# Shaping a minibinder against YsnE

We started with a 94-residue minibinder set against YsnE, a putative bacterial N-acetyltransferase. Its second helix and first strand rested on the target's surface, and its C-terminal loop stretched along the target, pairing with it backbone to backbone. All the structures and binding effects we describe were predicted by computer, and none was measured in a laboratory.

Target sequence: MLHYLRTTSSHSDFVALVRLLDADLKLRDGDDHAFYNQFNSIANIRHALLAYQGDTPVGCGALKAYDEQTLELKRMYVRPEYRRQGIARGLLSELERWAQELGYRQLILETGQAQPEAIALYRHSGWQLIPNYGQYAGVTNSVCMQKLLQP

Starting design: MEELTDEEKRERLEELAEEIKEEAEGIENYIIVPAVVYNKEGKEIGELDLYVEAPEDIDDKVEAYYELINKYNDKLEENDLLPIDPEDQAGIFR

The two are predicted to dock like this:
Amino acid sequence: MLHYLRTTSSHSDFVALVRLLDADLKLRDGDDHAFYNQFNSIANIRHALLAYQGDTPVGCGALKAYDEQTLELKRMYVRPEYRRQGIARGLLSELERWAQELGYRQLILETGQAQPEAIALYRHSGWQLIPNYGQYAGVTNSVCMQKLLQP
Amino acid sequence: MEELTDEEKRERLEELAEEIKEEAEGIENYIIVPAVVYNKEGKEIGELDLYVEAPEDIDDKVEAYYELINKYNDKLEENDLLPIDPEDQAGIFR
Repeated sequence: MLHYLRTTSSHSDFVALVRLLDADLKLRDGDDHAFYNQFNSIANIRHALLAYQGDTPVGCGALKAYDEQTLELKRMYVRPEYRRQGIARGLLSELERWAQELGYRQLILETGQAQPEAIALYRHSGWQLIPNYGQYAGVTNSVCMQKLLQP
Repeated sequence: MEELTDEEKRERLEELAEEIKEEAEGIENYIIVPAVVYNKEGKEIGELDLYVEAPEDIDDKVEAYYELINKYNDKLEENDLLPIDPEDQAGIFR
């Protein structure tokens, strides 16, 4: 049975899933990996989410503070064997609900130009394209998106 | 009519993968999106690499992605394989 656990980046299942994510990102990003990896540290993440199928950790995600009104969605991952079962949608929905409960006004994220499947998920979930922010300003391979949260 | 075995489904999937590569000839700018393919029982049969035409416009790129998936879903269903859900393929995010 699928269920979610709200936790921190110190949870061992979260660390293990992030290691799998980092390995896959290294393959996907190629020469750009070092640039993106410097921004994907899980140090000091206080809002980490785990998805479990029974006792098995199958996916994760995190919220990182960007400013007083904005959380950045980071570290979303679903293990290959568990994709296509709505887990990514569920992780996204739960993270959005958590951000709203914490009182933030908006979420932002960055994803790659070469990931139309990720962009499709976010657009379907009500996220909109925005100009690249922060460290991604001027990075042509990055796509940035935003979702406004309502009380 | 006999039901396809998982091995026969895998063979059909491999044939489809070659067809996809052949149809991608002449696309100058594409993105490879891997998709895991399952049988009706939810068992992984194999993987397809989708060669998605990558125009600069993000909306057009996403539309090309949807169109490609819809095209090949008809062939997956002919072989008793589950259709690819275009909004549930992502498992790696930054």

The binder's helix lay over target residues P116, I119 and A120, with the strand alongside at E117. The loop passed the target's R84 and R89, settled its own F93 among hydrophobic side chains, and ended beside the target's D29 and E110. Each candidate was made from, and compared with, the best design so far, which we call the parent.

## The helix and the C-terminal loop

The first substitution was I58V, in the binder's helix, where isoleucine had touched target residues Q113, I119, L129 and V143. The modelled interface improved, and this candidate became the parent. Valine kept the contacts with I119 and L129, while binder E87 gained one with target L121. The smaller side chain may have let the helix settle more comfortably.

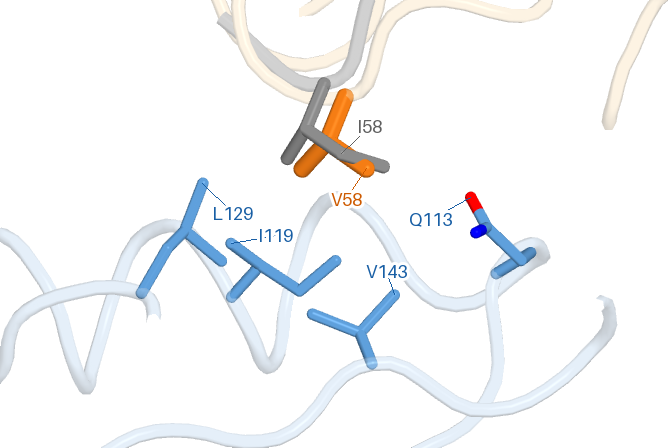
I58V beside target Q113, I119, L129 and V143, with the old side chain in gray, the new one in orange and target residues in blue. Throughout, dashed lines are the polar contacts of just the one model drawn; the description keeps to bonds found in a majority of the models.

In the loop, D85P replaced an aspartate that formed a salt bridge with target R89. The substitution was predicted to be tolerated, with no clear gain, so the parent stayed. Proline leaned on target R84, and binder D88 gained a backbone hydrogen bond to that same arginine, which perhaps offset the missing charge pair.

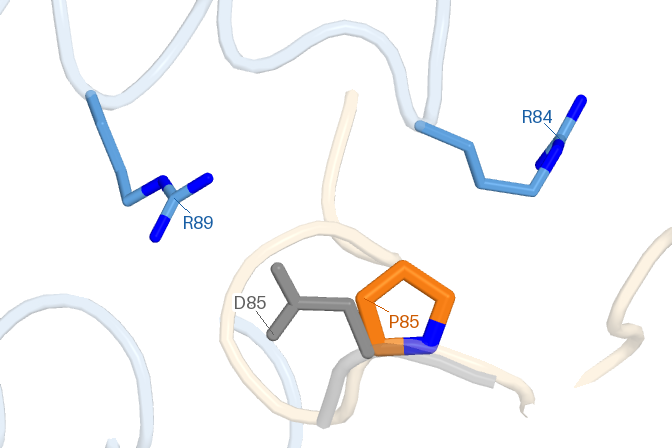
D85P with target residues R84 and R89.

Further along, A90I replaced an alanine lying against target E117 and A118. This candidate ranked far worse and was dropped. Isoleucine still reached E117 but no longer A118, suggesting that a branched side chain could not sit as closely as a methyl group.

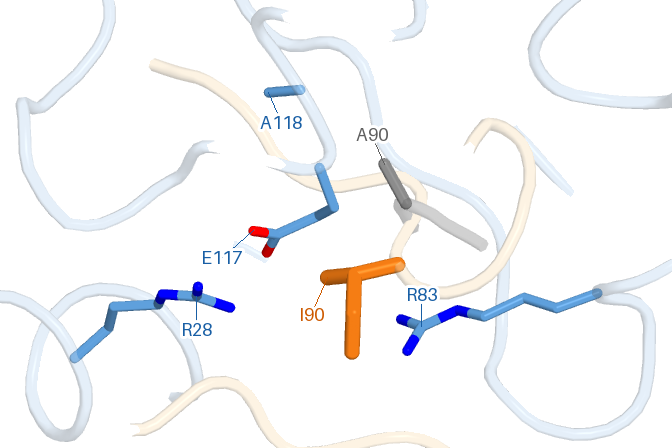
A90I among target residues R28, R83, E117 and A118.

At the binder's tip, R94L replaced an arginine that rested against target L25 and Y36 and formed salt bridges with D29 and E110. Predicted binding was weaker, and arginine stayed. Of those partners, leucine retained only L25. Having no positive charge to offer the acidic pair was the likely cost.

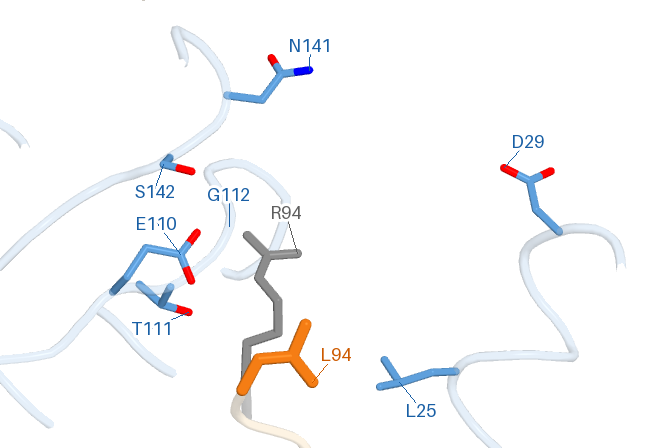
R94L with nearby target residues, including L25, D29 and E110.

## Around target E117 and D24

On the binder's strand, V33R exchanged a valine in contact with target E117 for arginine. The modelled interface deteriorated sharply, and the candidate was set aside. It could not be placed on the target with confidence, leaving no contacts to interpret. Although arginine can pair with glutamate, a long, charged side chain may not have fitted where the compact valine sat.

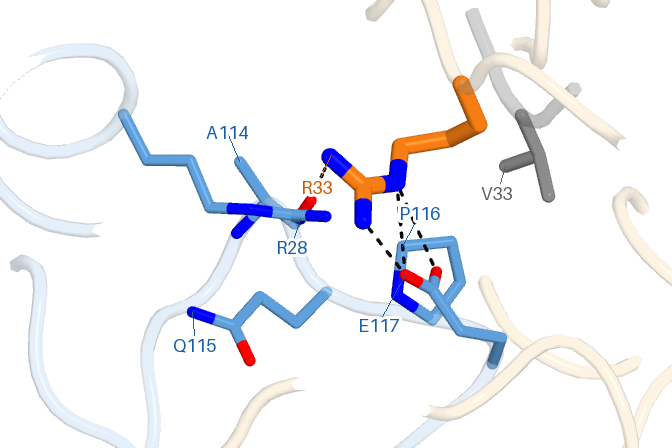
V33R with target R28 and the stretch from A114 to E117.

P86V changed a loop proline that only grazed target E117 and A120. It was predicted to be severely damaging, so proline remained. Valine made contact with E117, but binder V33 lost its own contact there, binder V36 left target R84, and binder K61 lost its hydrogen bond to the backbone of target Q113. Despite some gains elsewhere, these scattered losses suggested that proline's rigid ring had helped position the binder.

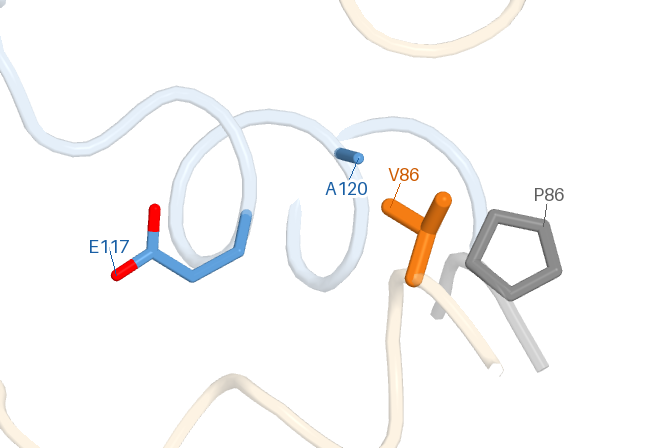
P86V next to target residues E117 and A120.

Then came I92T. This loop isoleucine touched target D24, L25, Y77 and R83, and its backbone hydrogen-bonded to Q115. The candidate ranked better and became the parent. Threonine stayed against D24 and L25 and added a hydrogen bond to D24. Elsewhere, binder Y38 bonded to the backbone of target P80, and binder L82 and P83 engaged target R84. The benefit may have owed as much to that wider adjustment as to the new hydroxyl.

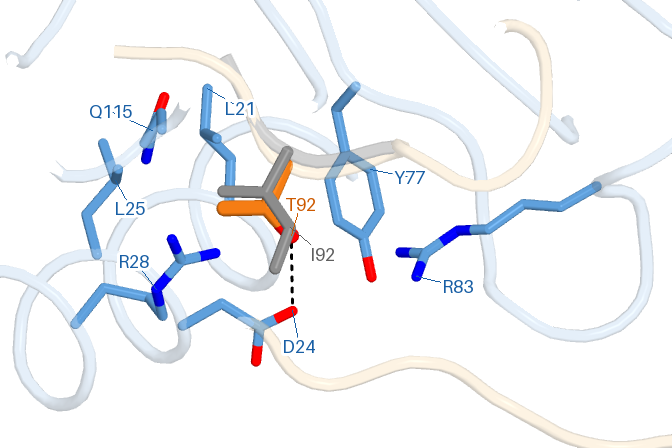
I92T with target residues including D24, L25, Y77, R83 and Q115.

A90Y put an aromatic ring in place of the loop alanine, which now touched just target E117. Predicted binding was much weaker, and the parent was retained. Tyrosine kept that contact and hydrogen-bonded to target D24, but binder Y38 lost its bond to target P80, and binder D88 its salt bridge to target R89. Accommodating the ring probably displaced the loop.

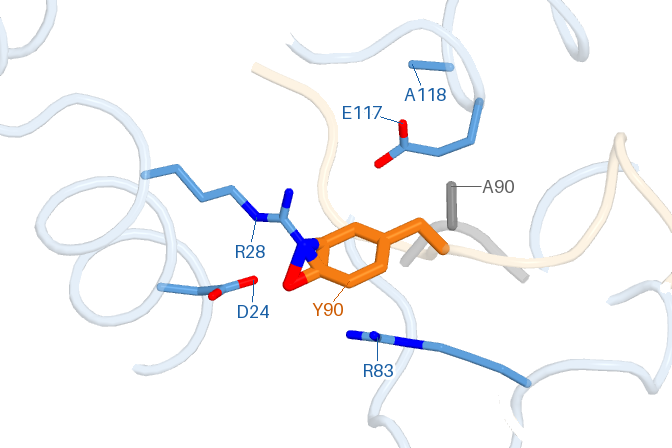
A90Y among target residues D24, R28, R83, E117 and A118.

With A90H, the same alanine beside target E117 became histidine. The candidate ranked far below the parent and was discarded. Histidine found a hydrogen bond to target R28, while binder V33, Y38 and L82 all lost contacts. Isoleucine, tyrosine and histidine differed widely in chemistry, so their shared problem was most likely size.

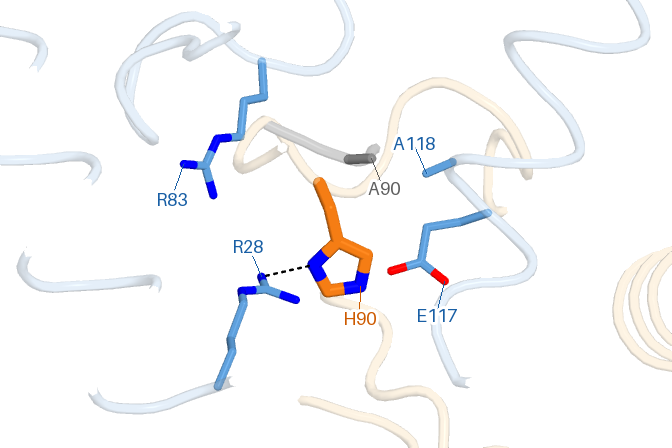
A90H among target residues R28, R83, E117 and A118.

## The helix face and the paired backbone

Y65F removed the hydroxyl from a helix tyrosine lying across target P116, E117 and A120. The modelled interface deteriorated greatly, so tyrosine was kept. Phenylalanine held on to P116 and E117 but lost A120, and the binder's loop gave up interactions with target R84 and R89. The hydroxyl had made no evident hydrogen bond to the target, and the contacts did not fully explain so large an effect.

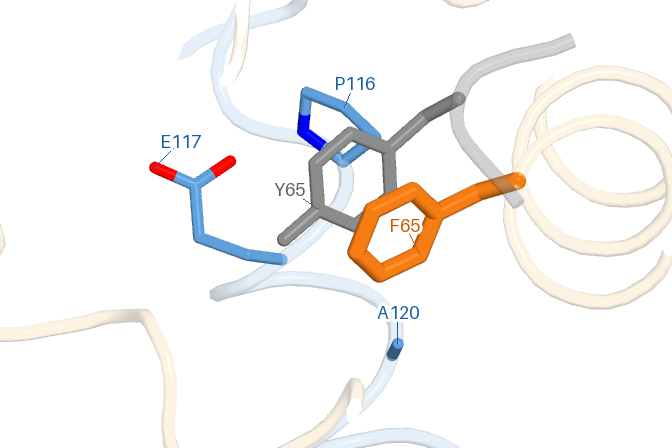
Y65F over target residues P116, E117 and A120.

G91A added a methyl group to the loop glycine whose backbone paired with that of target V78. This was predicted to be highly damaging and was not carried forward. The pairing survived, and alanine even touched target P80 and R83, but hydrogen bonds from binder Y38 to target P80 and from binder R94 to target Y36 disappeared. Glycine may have allowed a close approach or backbone shape that alanine strained.

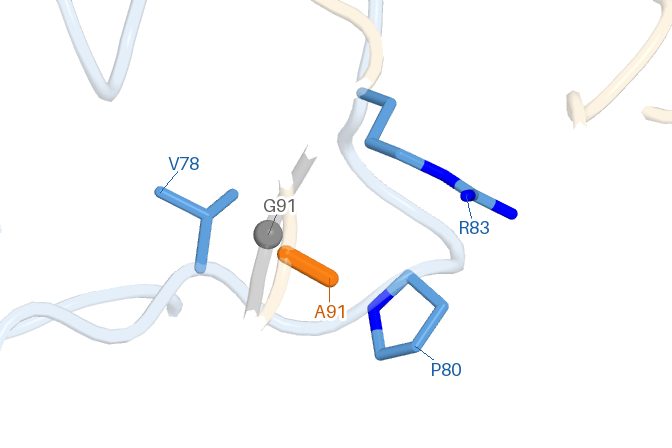
G91A beside target residues V78, P80 and R83.

Back on the helix, Y65K swapped the tyrosine covering target P116, E117 and A120 for lysine. It ranked far worse, leaving the parent in place, and no reliable bound arrangement emerged. Taken with the phenylalanine result, this suggested that the site favored the whole tyrosine, both ring and hydroxyl.

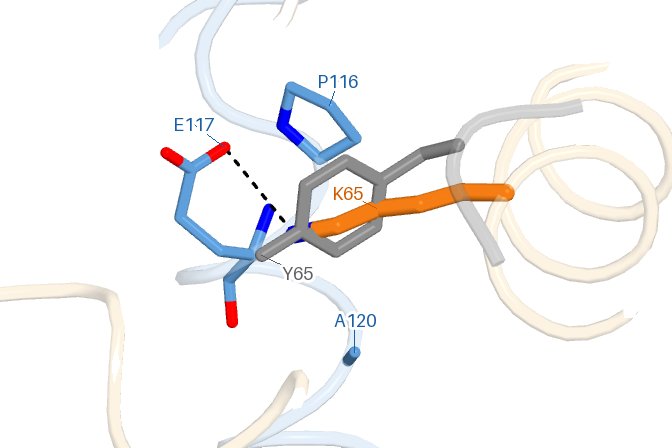
Y65K over target residues P116, E117 and A120.

## The edges of the interface and the loop's tip

E44M altered a glutamate in another binder loop, one that had no consistent contact with the target. The substitution was predicted to be advantageous and passed into the parent. Methionine lay against target P80 and E81, and binder Y38 gained contact with target R83. A flexible, nonpolar chain plausibly suited the proline ring while removing a negative charge near E81.

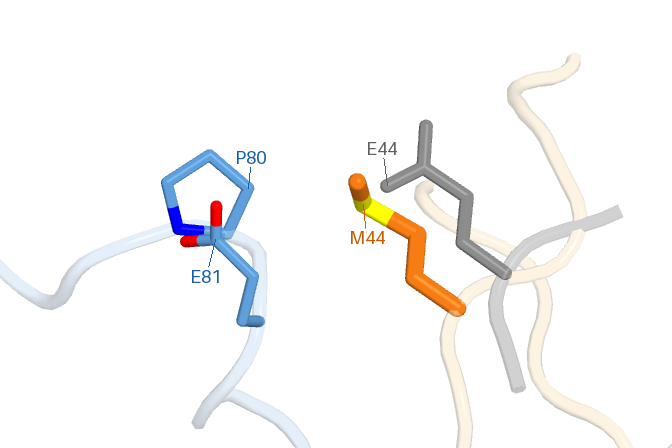
E44M beside target residues P80 and E81.

Y66R replaced a helix tyrosine that rested on target A120. Predicted binding was essentially unchanged, and the parent stood. Arginine only brushed A120, while binder V58 picked up contact with target V143. This tyrosine apparently contributed much less than its neighbor Y65.

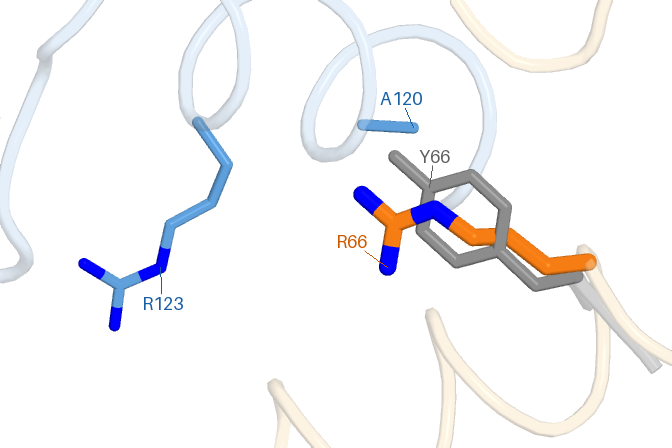
Y66R near target residues A120 and R123.

M44Y exchanged the new methionine, which contacted target P80 and E81, for tyrosine. The candidate ranked worse, so methionine stayed. Tyrosine touched the same residues, though binder K61 traded its hydrogen bond with target Q113 for simple packing. The local contacts offered no explanation, but a rigid ring may have adapted less well to this surface.

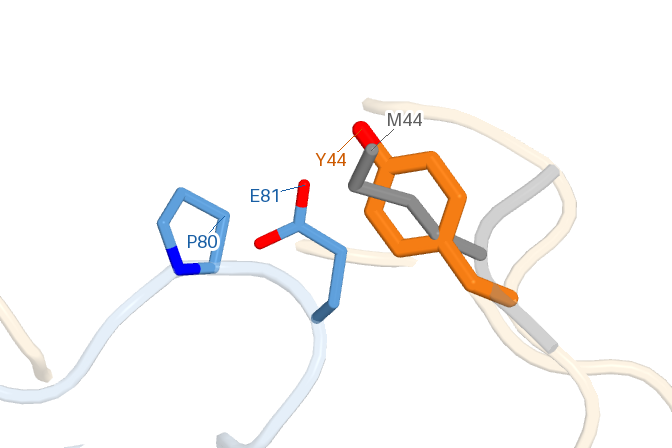
M44Y beside target residues P80 and E81.

T92I restored the loop's original isoleucine where threonine had touched target D24 and L25 and hydrogen-bonded to D24. The ranking hardly moved, and threonine was retained. Isoleucine contacted both residues, losing the bond to D24 but regaining the backbone bond to target Q115. Threonine's earlier advantage therefore seemed to depend on the rest of the design.

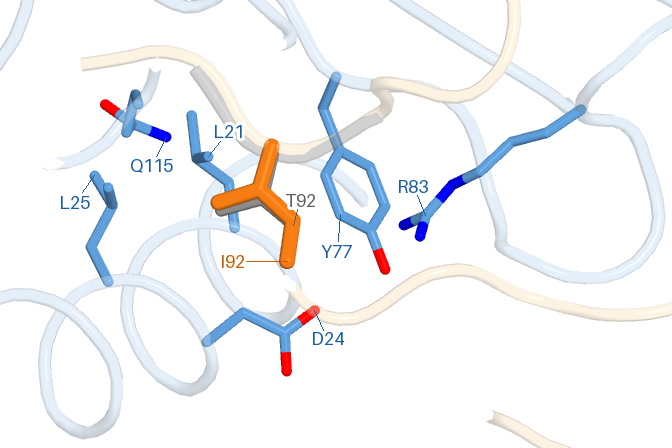
T92I with target residues including D24, L25 and Q115.

D59E lengthened a helix aspartate that formed a salt bridge with target R123. It was predicted to be tolerated, about level with the parent, and was not adopted. Glutamate preserved the salt bridge and also touched target L129, suggesting that either acid could serve here.

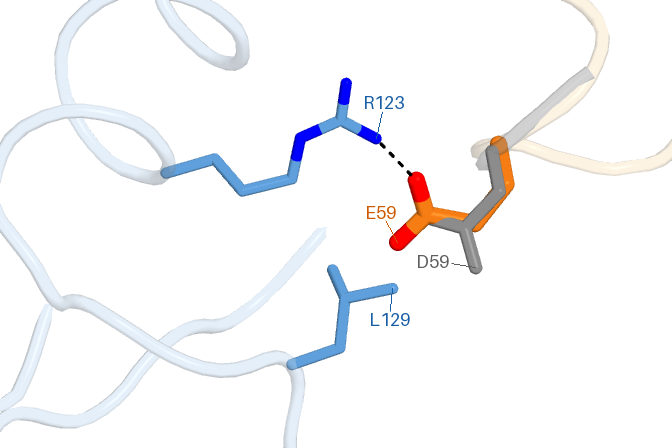
D59E beside target residues R123 and L129.

## The interface as a whole

The best design was the E44M candidate, which also carried I58V and I92T. It ranked far better than the starting design, and its interface was predicted with confidence.

Final design: MEELTDEEKRERLEELAEEIKEEAEGIENYIIVPAVVYNKEGKMIGELDLYVEAPEDVDDKVEAYYELINKYNDKLEENDLLPIDPEDQAGTFR

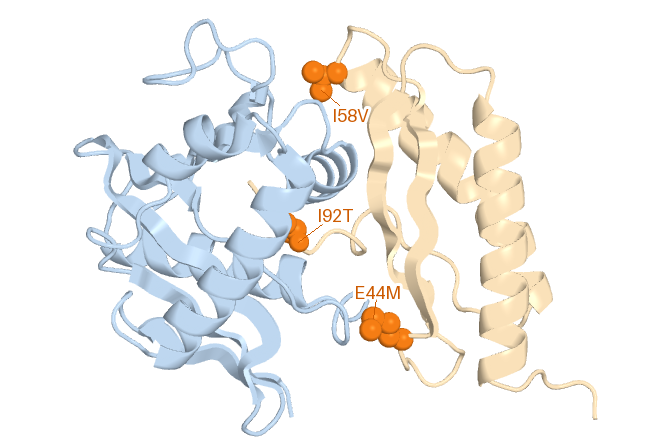
The final complex, with the target in pale blue, the binder in pale orange and side chains that differ from the start as orange spheres.

So what did YsnE want from a binder? The predictions favored a closely fitted C-terminal loop, with proline at 86, alanine at 90, glycine at 91 and a positive arginine at 94 facing target D29 and E110. Binder F93 occupied the hydrophobic site around target M76, L121 and Y122, although it was never varied. Binder position 92 accepted threonine or isoleucine, with threonine ahead in only one setting.

On the binder's helix and strand, the predictions favored tyrosine at 65 and compact valines at 33 and 58. Flexible methionine at binder position 44 extended the interface to target P80 and E81, while binder positions 59, 66 and 85 each tolerated the one alternative tried.

The changes to avoid, by these predictions, were added bulk at binder positions 90 and 91, long positive side chains at 33 and 65, tyrosine in place of M44, and loss of the P86 ring, the Y65 hydroxyl or the R94 charge. A new local contact was often predicted to be a poor trade when established contacts elsewhere gave way.